# Shaping a minibinder against a BLUF domain-containing protein

The target was a BLUF domain-containing protein from Comamonadaceae: MLVRLIYASKVAPNFGPMDMRDILQKSRHNNIESGITGLLVMSDGYFFQALEGDRMAVHTTYAKIMRDARHSRSVVLSASEIEKRHFTDWSMGYVLSTEKNRPLFMSYSADKYFEPLSMRAQAAESLLVEIGQHARQIGGTESLT

The starting design was a 77-residue minibinder: SLFKVILEQKDPNLFFDDLLILANFDPNLFKRIAKKAGLEADDLIEEIRKKRRTATKEELKEYQDKYRKIAKEVEKE

Predicted complex (target, then binder):
């Protein structure tokens, strides 16, 4: 059963670049072993992520993510059965907010800040797909290798 | 610090992951690296992503060596 799970969470206080390095390395290792693809966004002190793969693998992976103390207030925004993967080229794509892509993030916000914890399921899915398409267009299909 | 890790990283893909993390957590330092390469910060981000997708292993290592040298110059400032 192929699923996509989208969640958001609040980045912990004192989260630093070595924490992000550790998250990316561990998530890529797990995702390769578990057949998971996805995209991780960090913006305005929030994580916003899509995970695609087998239902049990995605569930197990999200359980590990929930236990990670480097973020809190984790909220599943969408959990759905899907016909086809969208993030096929990434064991874990990493996208940062830039001046070029910030208007896209802000087009989904009623506030000065991007705050994904209250996003509706369709909006969250649309934004992550658009971010992934934009990243893919910059240099063709993006690979983590 | 992440900058020390970057200077010592031998794997080209991990090196460029660490540069992208640097762009997020220390954007002023990343901008200085980009400027030494004749680029704006956002343009360097796009170039890194393009090169990682299209370059051969040898080309990617040469690209790493270029930016390690630039990063070392920035460190001395």
């Amino acid at each position: 059963m192929l699923v996509r799970l989208i969640y958001a969470s609040k980045v912990a206080p004192n989260f630093g670049p070595m924490d992000m390095r550790d998250i990316l390395q561990k998530s890529r290792h797990n995702n390769i072993e578990s057949g998971i693809t996805g995209l991780l966004v960090m913006s305005d002190g929030y994580f916003f992520q899509a995970l695609e793969g087998d239902r049990m693998a995605v569930h197990t992976t999200y359980a590990k993510i929930m236990r990670d103390a480097r973020h809190s207030r984790s909220v599943v925004l969408s959990a759905s059965e899907i016909e086809k993967r969208h993030f096929t080229d990434w064991s874990m794509g990493y996208v940062l907010s830039t001046e070029k892509n910030r208007p896209l993030f802000m087009s989904y916000s009623a506030d000065k800040y991007f705050e994904p914890l209250s996003m509706r399921a369709q909006a969250a899915e649309s934004l992550l797909v658009e971010i992934g398409q934009h990243a893919r267009q910059i240099g063709g299909t993006e690979s983590l290798t | 610090s992440l900058f020390k890790v970057i200077l010592e990283q031998k794997d080209p893909n991990l090196f460029f992951d660490d540069l992208l993390i640097l762009a997020n957590f220390d954007p002023n330092l990343f901008k200085r690296i980009a400027k030494k390469a004749g680029l704006e910060a956002d343009d360097l981000i796009e170039e890194i992503r393009k090169k990682r997708r299209t370059a051969t292993k040898e080309e990617l290592k040469e690209y790493q060596d270029k930016y390690r040298k630039i990063a070392k110059e920035v460190e001395k400032e």

The site combined a largely hydrophobic patch around target Pro17, Met20 and Met42 with two arginines, Arg21 and Arg28, and a strand and loop running from Tyr94 to Lys100. Binder helix 2 lay across the patch, helix 1 met target Met18, and helix 4 reached the strand and loop. All structures and binding outcomes here were computed, and none was measured. Each design was made from the best one so far, called the template.

## The hydrophobic patch and its borders

The first design changed binder valine 5 to aspartate, asparagine 13 to glutamate, phenylalanine 25 to tyrosine and aspartate 42 to arginine. Together, these mutations were expected to lower affinity sharply. In the template, Val5 had rested against target Met18 and Arg21, and Phe25 against the hydrophobic patch. Added polarity may have suited neither position, but the variant could not be placed reliably on the target.

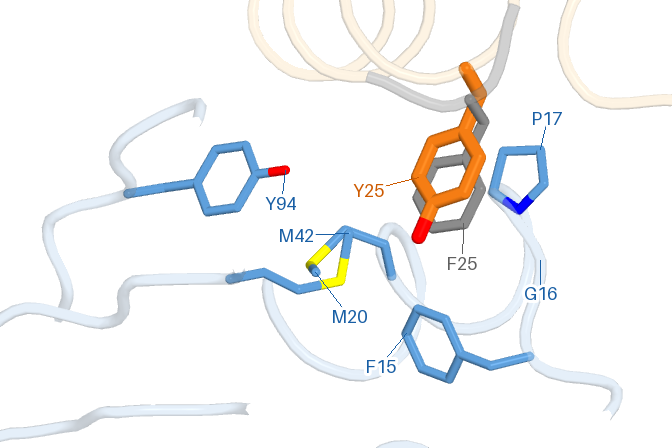
Binder phenylalanine 25 to tyrosine, with the old side chain gray, the new one orange, and target residues including Pro17, Met20 and Met42 blue. Dashes in these pictures mark polar contacts in a single prediction; the text follows the consensus of the predictions, so the two can differ.

Changing asparagine 24 to tyrosine, phenylalanine 25 to leucine, arginine 52 to isoleucine and arginine 53 to alanine gave a binder predicted to be far looser than the template. Binder Asn24 had hydrogen-bonded to target Tyr94, and binder Arg53 to the backbone of target Gly139 and Gly140. With no dependable model of the new complex, the cause remained open.

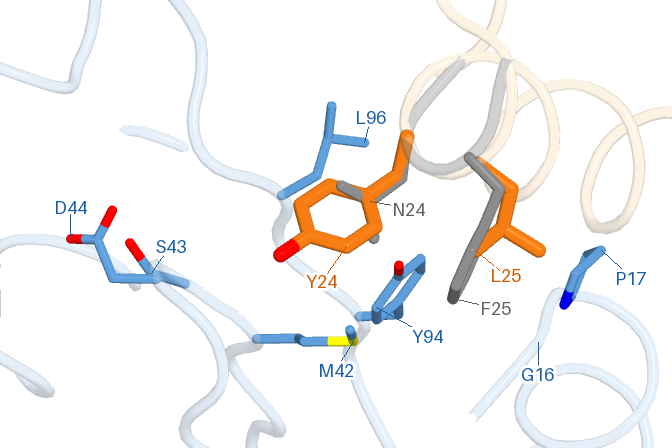
Binder asparagine 24 to tyrosine and phenylalanine 25 to leucine, laid onto the template's pose near target Pro17, Met42 and Tyr94.

Next came binder glutamine 9 to tyrosine, alanine 23 to serine, isoleucine 45 to valine and glutamate 46 to aspartate. Of the two designs, the template was much the better predicted binder. Its Glu46 had formed a salt bridge with target Lys100, while the other three residues only grazed the target. The shorter aspartate might have fallen short, although the variant's placement was uncertain.

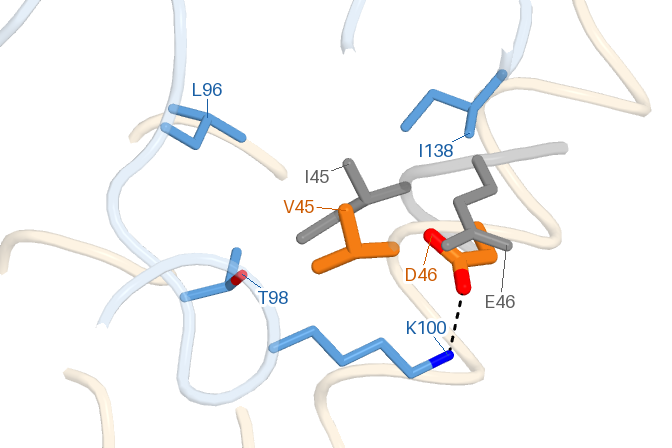
Binder glutamate 46 to aspartate and isoleucine 45 to valine, beside target Leu96, Thr98, Lys100 and Ile138.

Mutating binder asparagine 13 to alanine, leucine 14 to proline, aspartate 18 to asparagine and alanine 23 to glycine was expected to reduce affinity greatly. No reliable arrangement emerged. The mutations removed the charge that had paired with target Arg21, and proline and glycine may also have destabilized helix 2.

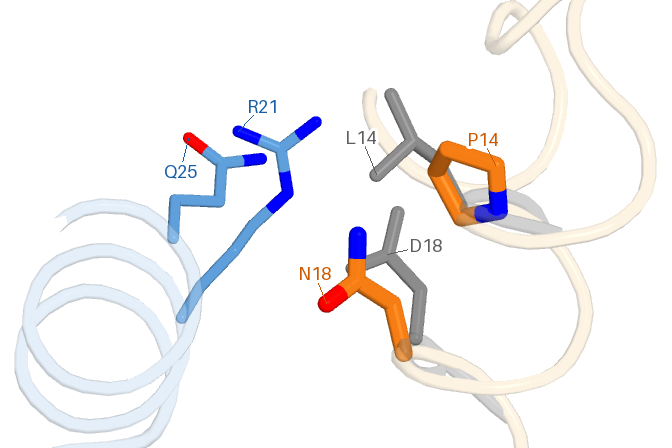
Binder aspartate 18 to asparagine and leucine 14 to proline, overlaid on the template's pose beside target Arg21 and Gln25.

## The contact face of helix 2

Changing asparagine 24 to glutamine alone gave a binder predicted to be tighter, and it became the template. Asn24 had hydrogen-bonded to target Tyr94 and touched Leu96, whereas Gln24 lay against target Met42 and Leu96, probably helped by its extra methylene group. Elsewhere, binder Leu20 gained contact with target Tyr94, and binder Asp42 hydrogen-bonded to the backbone of target Glu99.

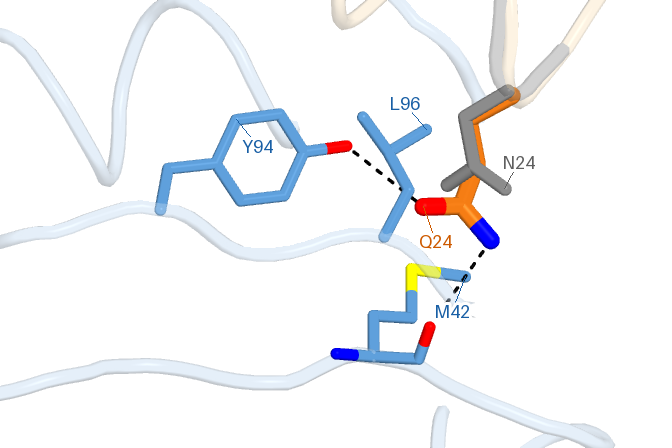
Binder asparagine 24 to glutamine, among target Met42, Tyr94 and Leu96.

Binder aspartate 18 to asparagine was then tried by itself. Of the pair, the template was predicted to bind far better. Its Asp18 had formed a salt bridge with target Arg21, and the variant had no trustworthy pose. Because asparagine is similar in size but neutral, the charge was probably what mattered.

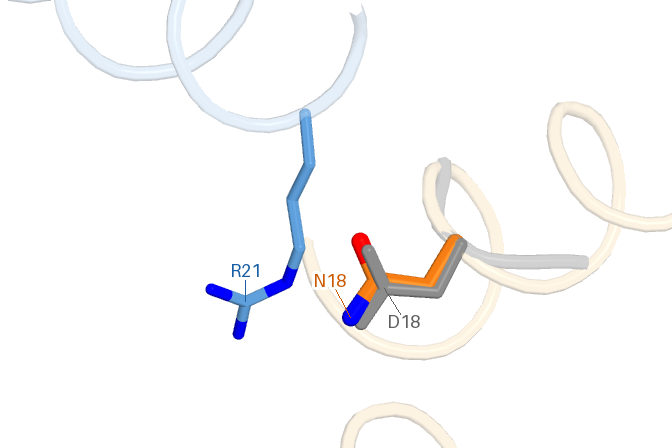
Binder aspartate 18 to asparagine, superimposed on the template's pose next to target Arg21.

Isoleucine 21 to alanine with arginine 49 to proline in the binder was expected to lower affinity severely. Ile21 had nestled among target Pro17, Met20, Arg21, Leu24 and Tyr94, while Arg49 only brushed the target's strand. Alanine may have left a cavity and proline may have distorted helix 4, but the modelled complex was too uncertain to tell.

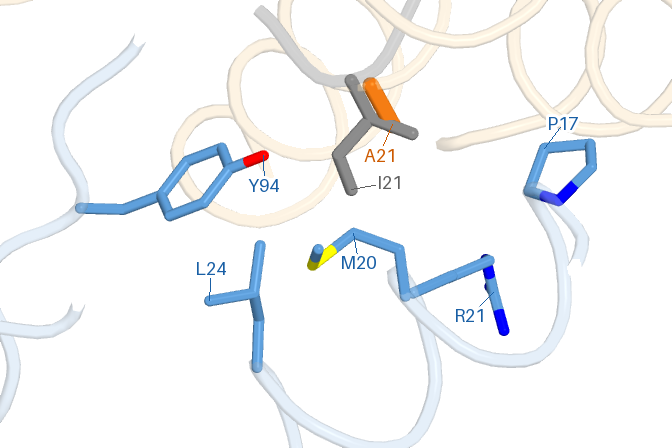
Binder isoleucine 21 to alanine, with target Pro17, Met20, Arg21, Leu24 and Tyr94.

With glutamine 24 to glutamate and arginine 53 to lysine, the binder was predicted to be looser. Glu24 still touched target Met42 and Leu96. Lys53 gained a salt bridge with target Asp89 but lost arginine's hydrogen bond to the backbone of target Arg136. Binder Leu20 and Lys50 also lost their respective contacts with target Tyr94 and Gly139. Either mutation could have been responsible.

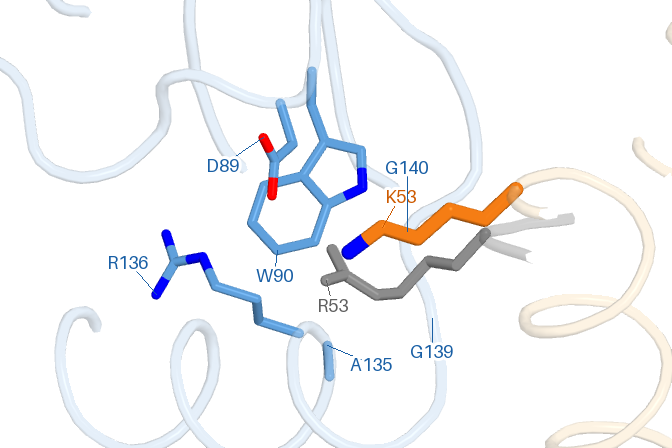
Binder arginine 53 to lysine, near target Asp89, Arg136 and Gly139.

Another design changed binder phenylalanine 25 to tryptophan. Of the two, the template was the better predicted binder. Both rings touched target Phe15, Gly16, Pro17, Met20 and Met42, but with tryptophan, binder Leu20 lost contact with target Tyr94. The larger ring may have shifted helix 2 without reaching any new partner.

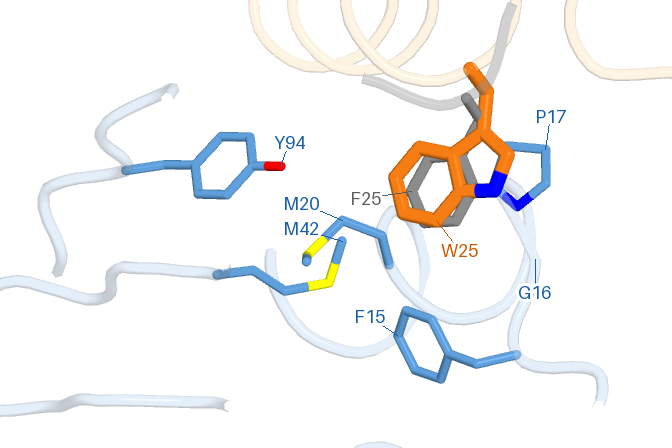
Binder phenylalanine 25 to tryptophan, with target Phe15, Pro17, Met20, Met42 and Tyr94.

Glutamine 24 to isoleucine in the binder was expected to cut affinity steeply. Ile24 touched target Tyr94 and Leu96 but no longer Met42. Binder Val5, Leu20 and Lys50 lost contact with target Arg21, Tyr94 and Gly139, respectively. A branched, nonpolar side chain seemed to seat the binder less well than the longer, flexible glutamine.

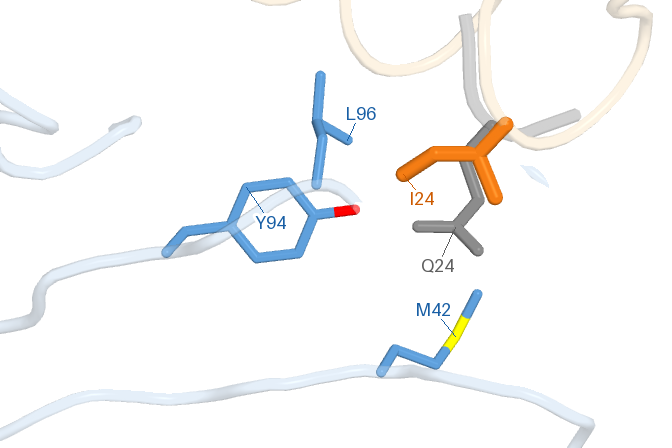
Binder glutamine 24 to isoleucine, beside target Met42, Tyr94 and Leu96.

Combining glutamine 24 to phenylalanine, phenylalanine 25 to isoleucine, glutamate 46 to glycine and lysine 50 to serine gave a binder computed to be much looser. Both binder residues touching target Met42 were replaced, and side chains that had met target Lys100, Ile138 and Gly139 were trimmed. The new contacts could not be established, and no single mutation could be blamed.

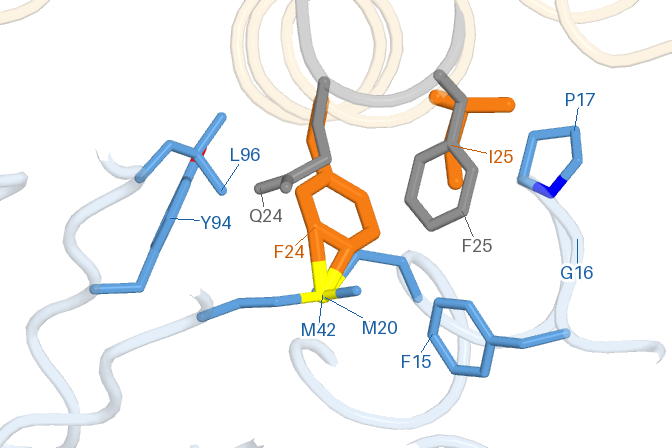
Binder phenylalanine 25 to isoleucine and glutamine 24 to phenylalanine, near target Pro17, Met42 and Leu96.

## The target's strand and flanking helices

Binder arginine 49 to tyrosine followed. Of the two designs, the variant was predicted to bind better, and it became the template. Where Arg49 had only skimmed the strand, Tyr49 lay against target Val95 and Ile138 and hydrogen-bonded to the backbone of target Leu96. A rigid ring with a polar tip plausibly suited a surface offering both nonpolar side chains and exposed backbone.

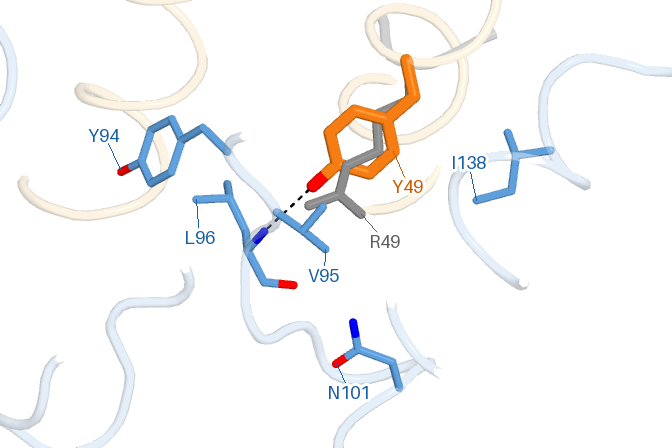
Binder arginine 49 to tyrosine, alongside target Val95, Leu96 and Ile138.

Glutamine 9 to glutamate with leucine 14 to isoleucine in the binder was expected to raise affinity, and both were carried forward. Glu9, in a loop, turned a marginal contact with target Arg21 into a salt bridge. Ile14 touched target Gln25 as leucine had, and binder Leu2 regained contact with target Met18. The charge pair was a plausible cause, but neither mutation was tested alone.

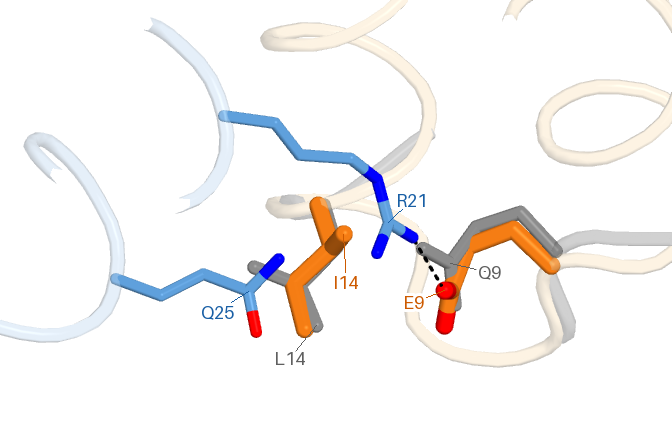
Binder leucine 14 to isoleucine and glutamine 9 to glutamate, with target Arg21 and Gln25.

Changing isoleucine 14 to glutamate and leucine 20 to glutamine gave a binder predicted to be looser than this template. Gln20 kept leucine's contacts with target Tyr94 and Leu96 and added a hydrogen bond to the Tyr94 backbone. However, Glu14 made no steady contact, and binder Leu2 parted from target Met18. Target Arg21 also lost its salt bridge with binder Glu9 and sat near the like charge of binder Lys10. These costs may have outweighed the new bond.

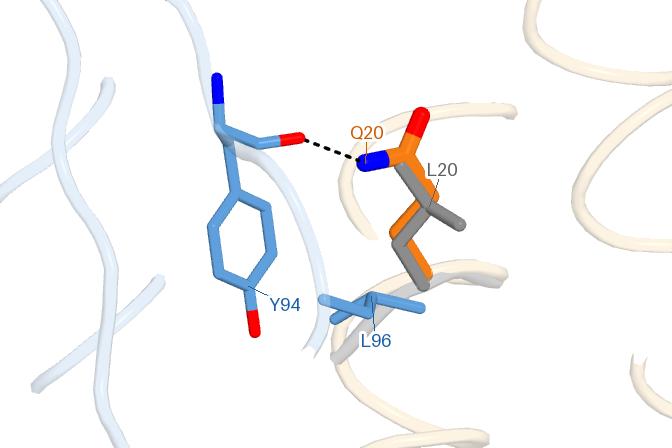
Binder leucine 20 to glutamine, next to target Tyr94 and Leu96.

The next design combined binder isoleucine 14 to glutamine, glutamine 24 to valine, aspartate 42 to asparagine and lysine 50 to tyrosine. The template was by far the better predicted binder. Its Gln24 by now hydrogen-bonded to target Tyr94 and the Met42 backbone, and its Asp42 to the backbone of target Glu99 and Lys100. Val24 and Asn42 lost these bonds, touching only target Leu96 and Thr98, respectively, and position 50 lost target Leu144. A new hydrogen bond from binder Gln14 to target Gln25 apparently could not compensate.

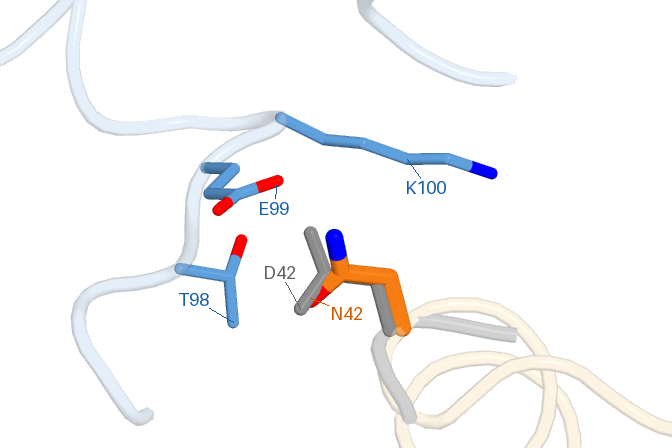
Binder aspartate 42 to asparagine, beside target Thr98, Glu99 and Lys100.

Mutating binder leucine 2 to isoleucine, lysine 4 to glutamine, glutamate 46 to phenylalanine and arginine 68 to glutamine was expected to increase affinity, and all four were kept. Phe46 exchanged glutamate's salt bridge with target Lys100 and contact with Ile138 for packing against target His134 and Ala135. Ile2 retained contact with target Pro17 and Met18, while positions 4 and 68 had no steady contact before or after. The ring may have helped, though its effect was not isolated.

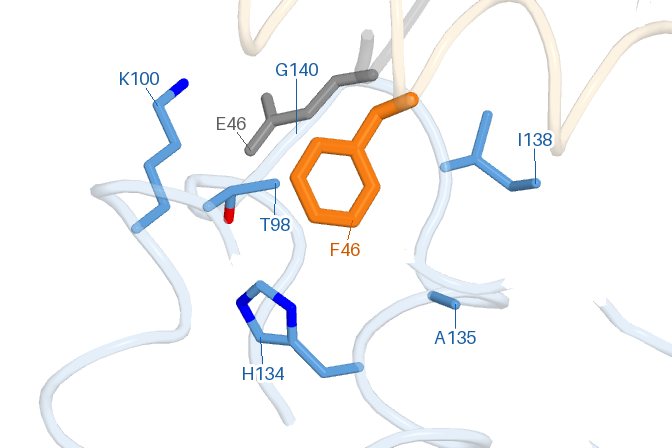
Binder glutamate 46 to phenylalanine, near target Lys100, His134, Ala135 and Ile138.

## The whole interface

That design was the best overall, predicted to bind far better than the start: SIFQVILEEKDPNIFFDDLLILAQFDPNLFKRIAKKAGLEADDLIFEIYKKRRTATKEELKEYQDKYQKIAKEVEKE

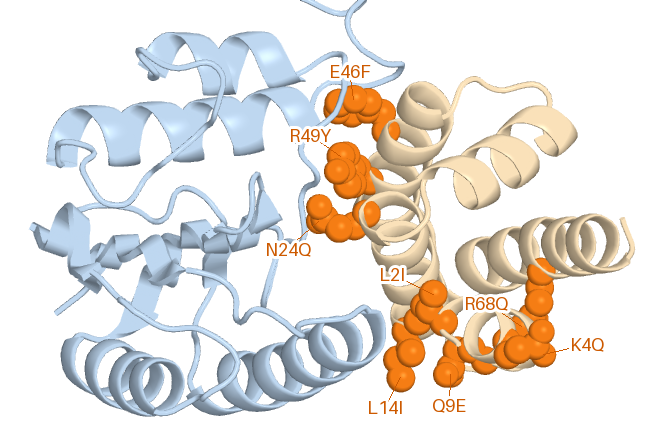
The final complex, with the target pale blue, the binder pale orange, and side chains differing from the start as orange spheres.

The predictions favored a hydrophobic center on binder helix 2, with Ile21 and Phe25 covering the patch around target Pro17 and Met20, and Leu20 meeting target Tyr94 and Leu96. Beside them, position 24 did best with glutamine, long enough to reach target Met42 and able to hydrogen-bond. Aliphatic residues at binder positions 2, 5 and 14 extended the packing.

Around this center, the models favored acidic side chains facing basic ones: binder Glu9 and Asp18 at target Arg21, along with the unvaried Asp17 and Asp43 at target Arg28 and Lys100. On helix 4, they favored Tyr49 against the target's strand and, on evidence from combined mutations only, Asp42 against the loop backbone and Phe46 against target His134 and Ala135.

The predictions argued most directly against neutralizing binder Asp18, placing isoleucine at position 24 or enlarging Phe25 to tryptophan. Less directly, they disfavored shrinking Ile21, making positions 5 or 14 acidic, and putting proline or glycine into the contacting helices.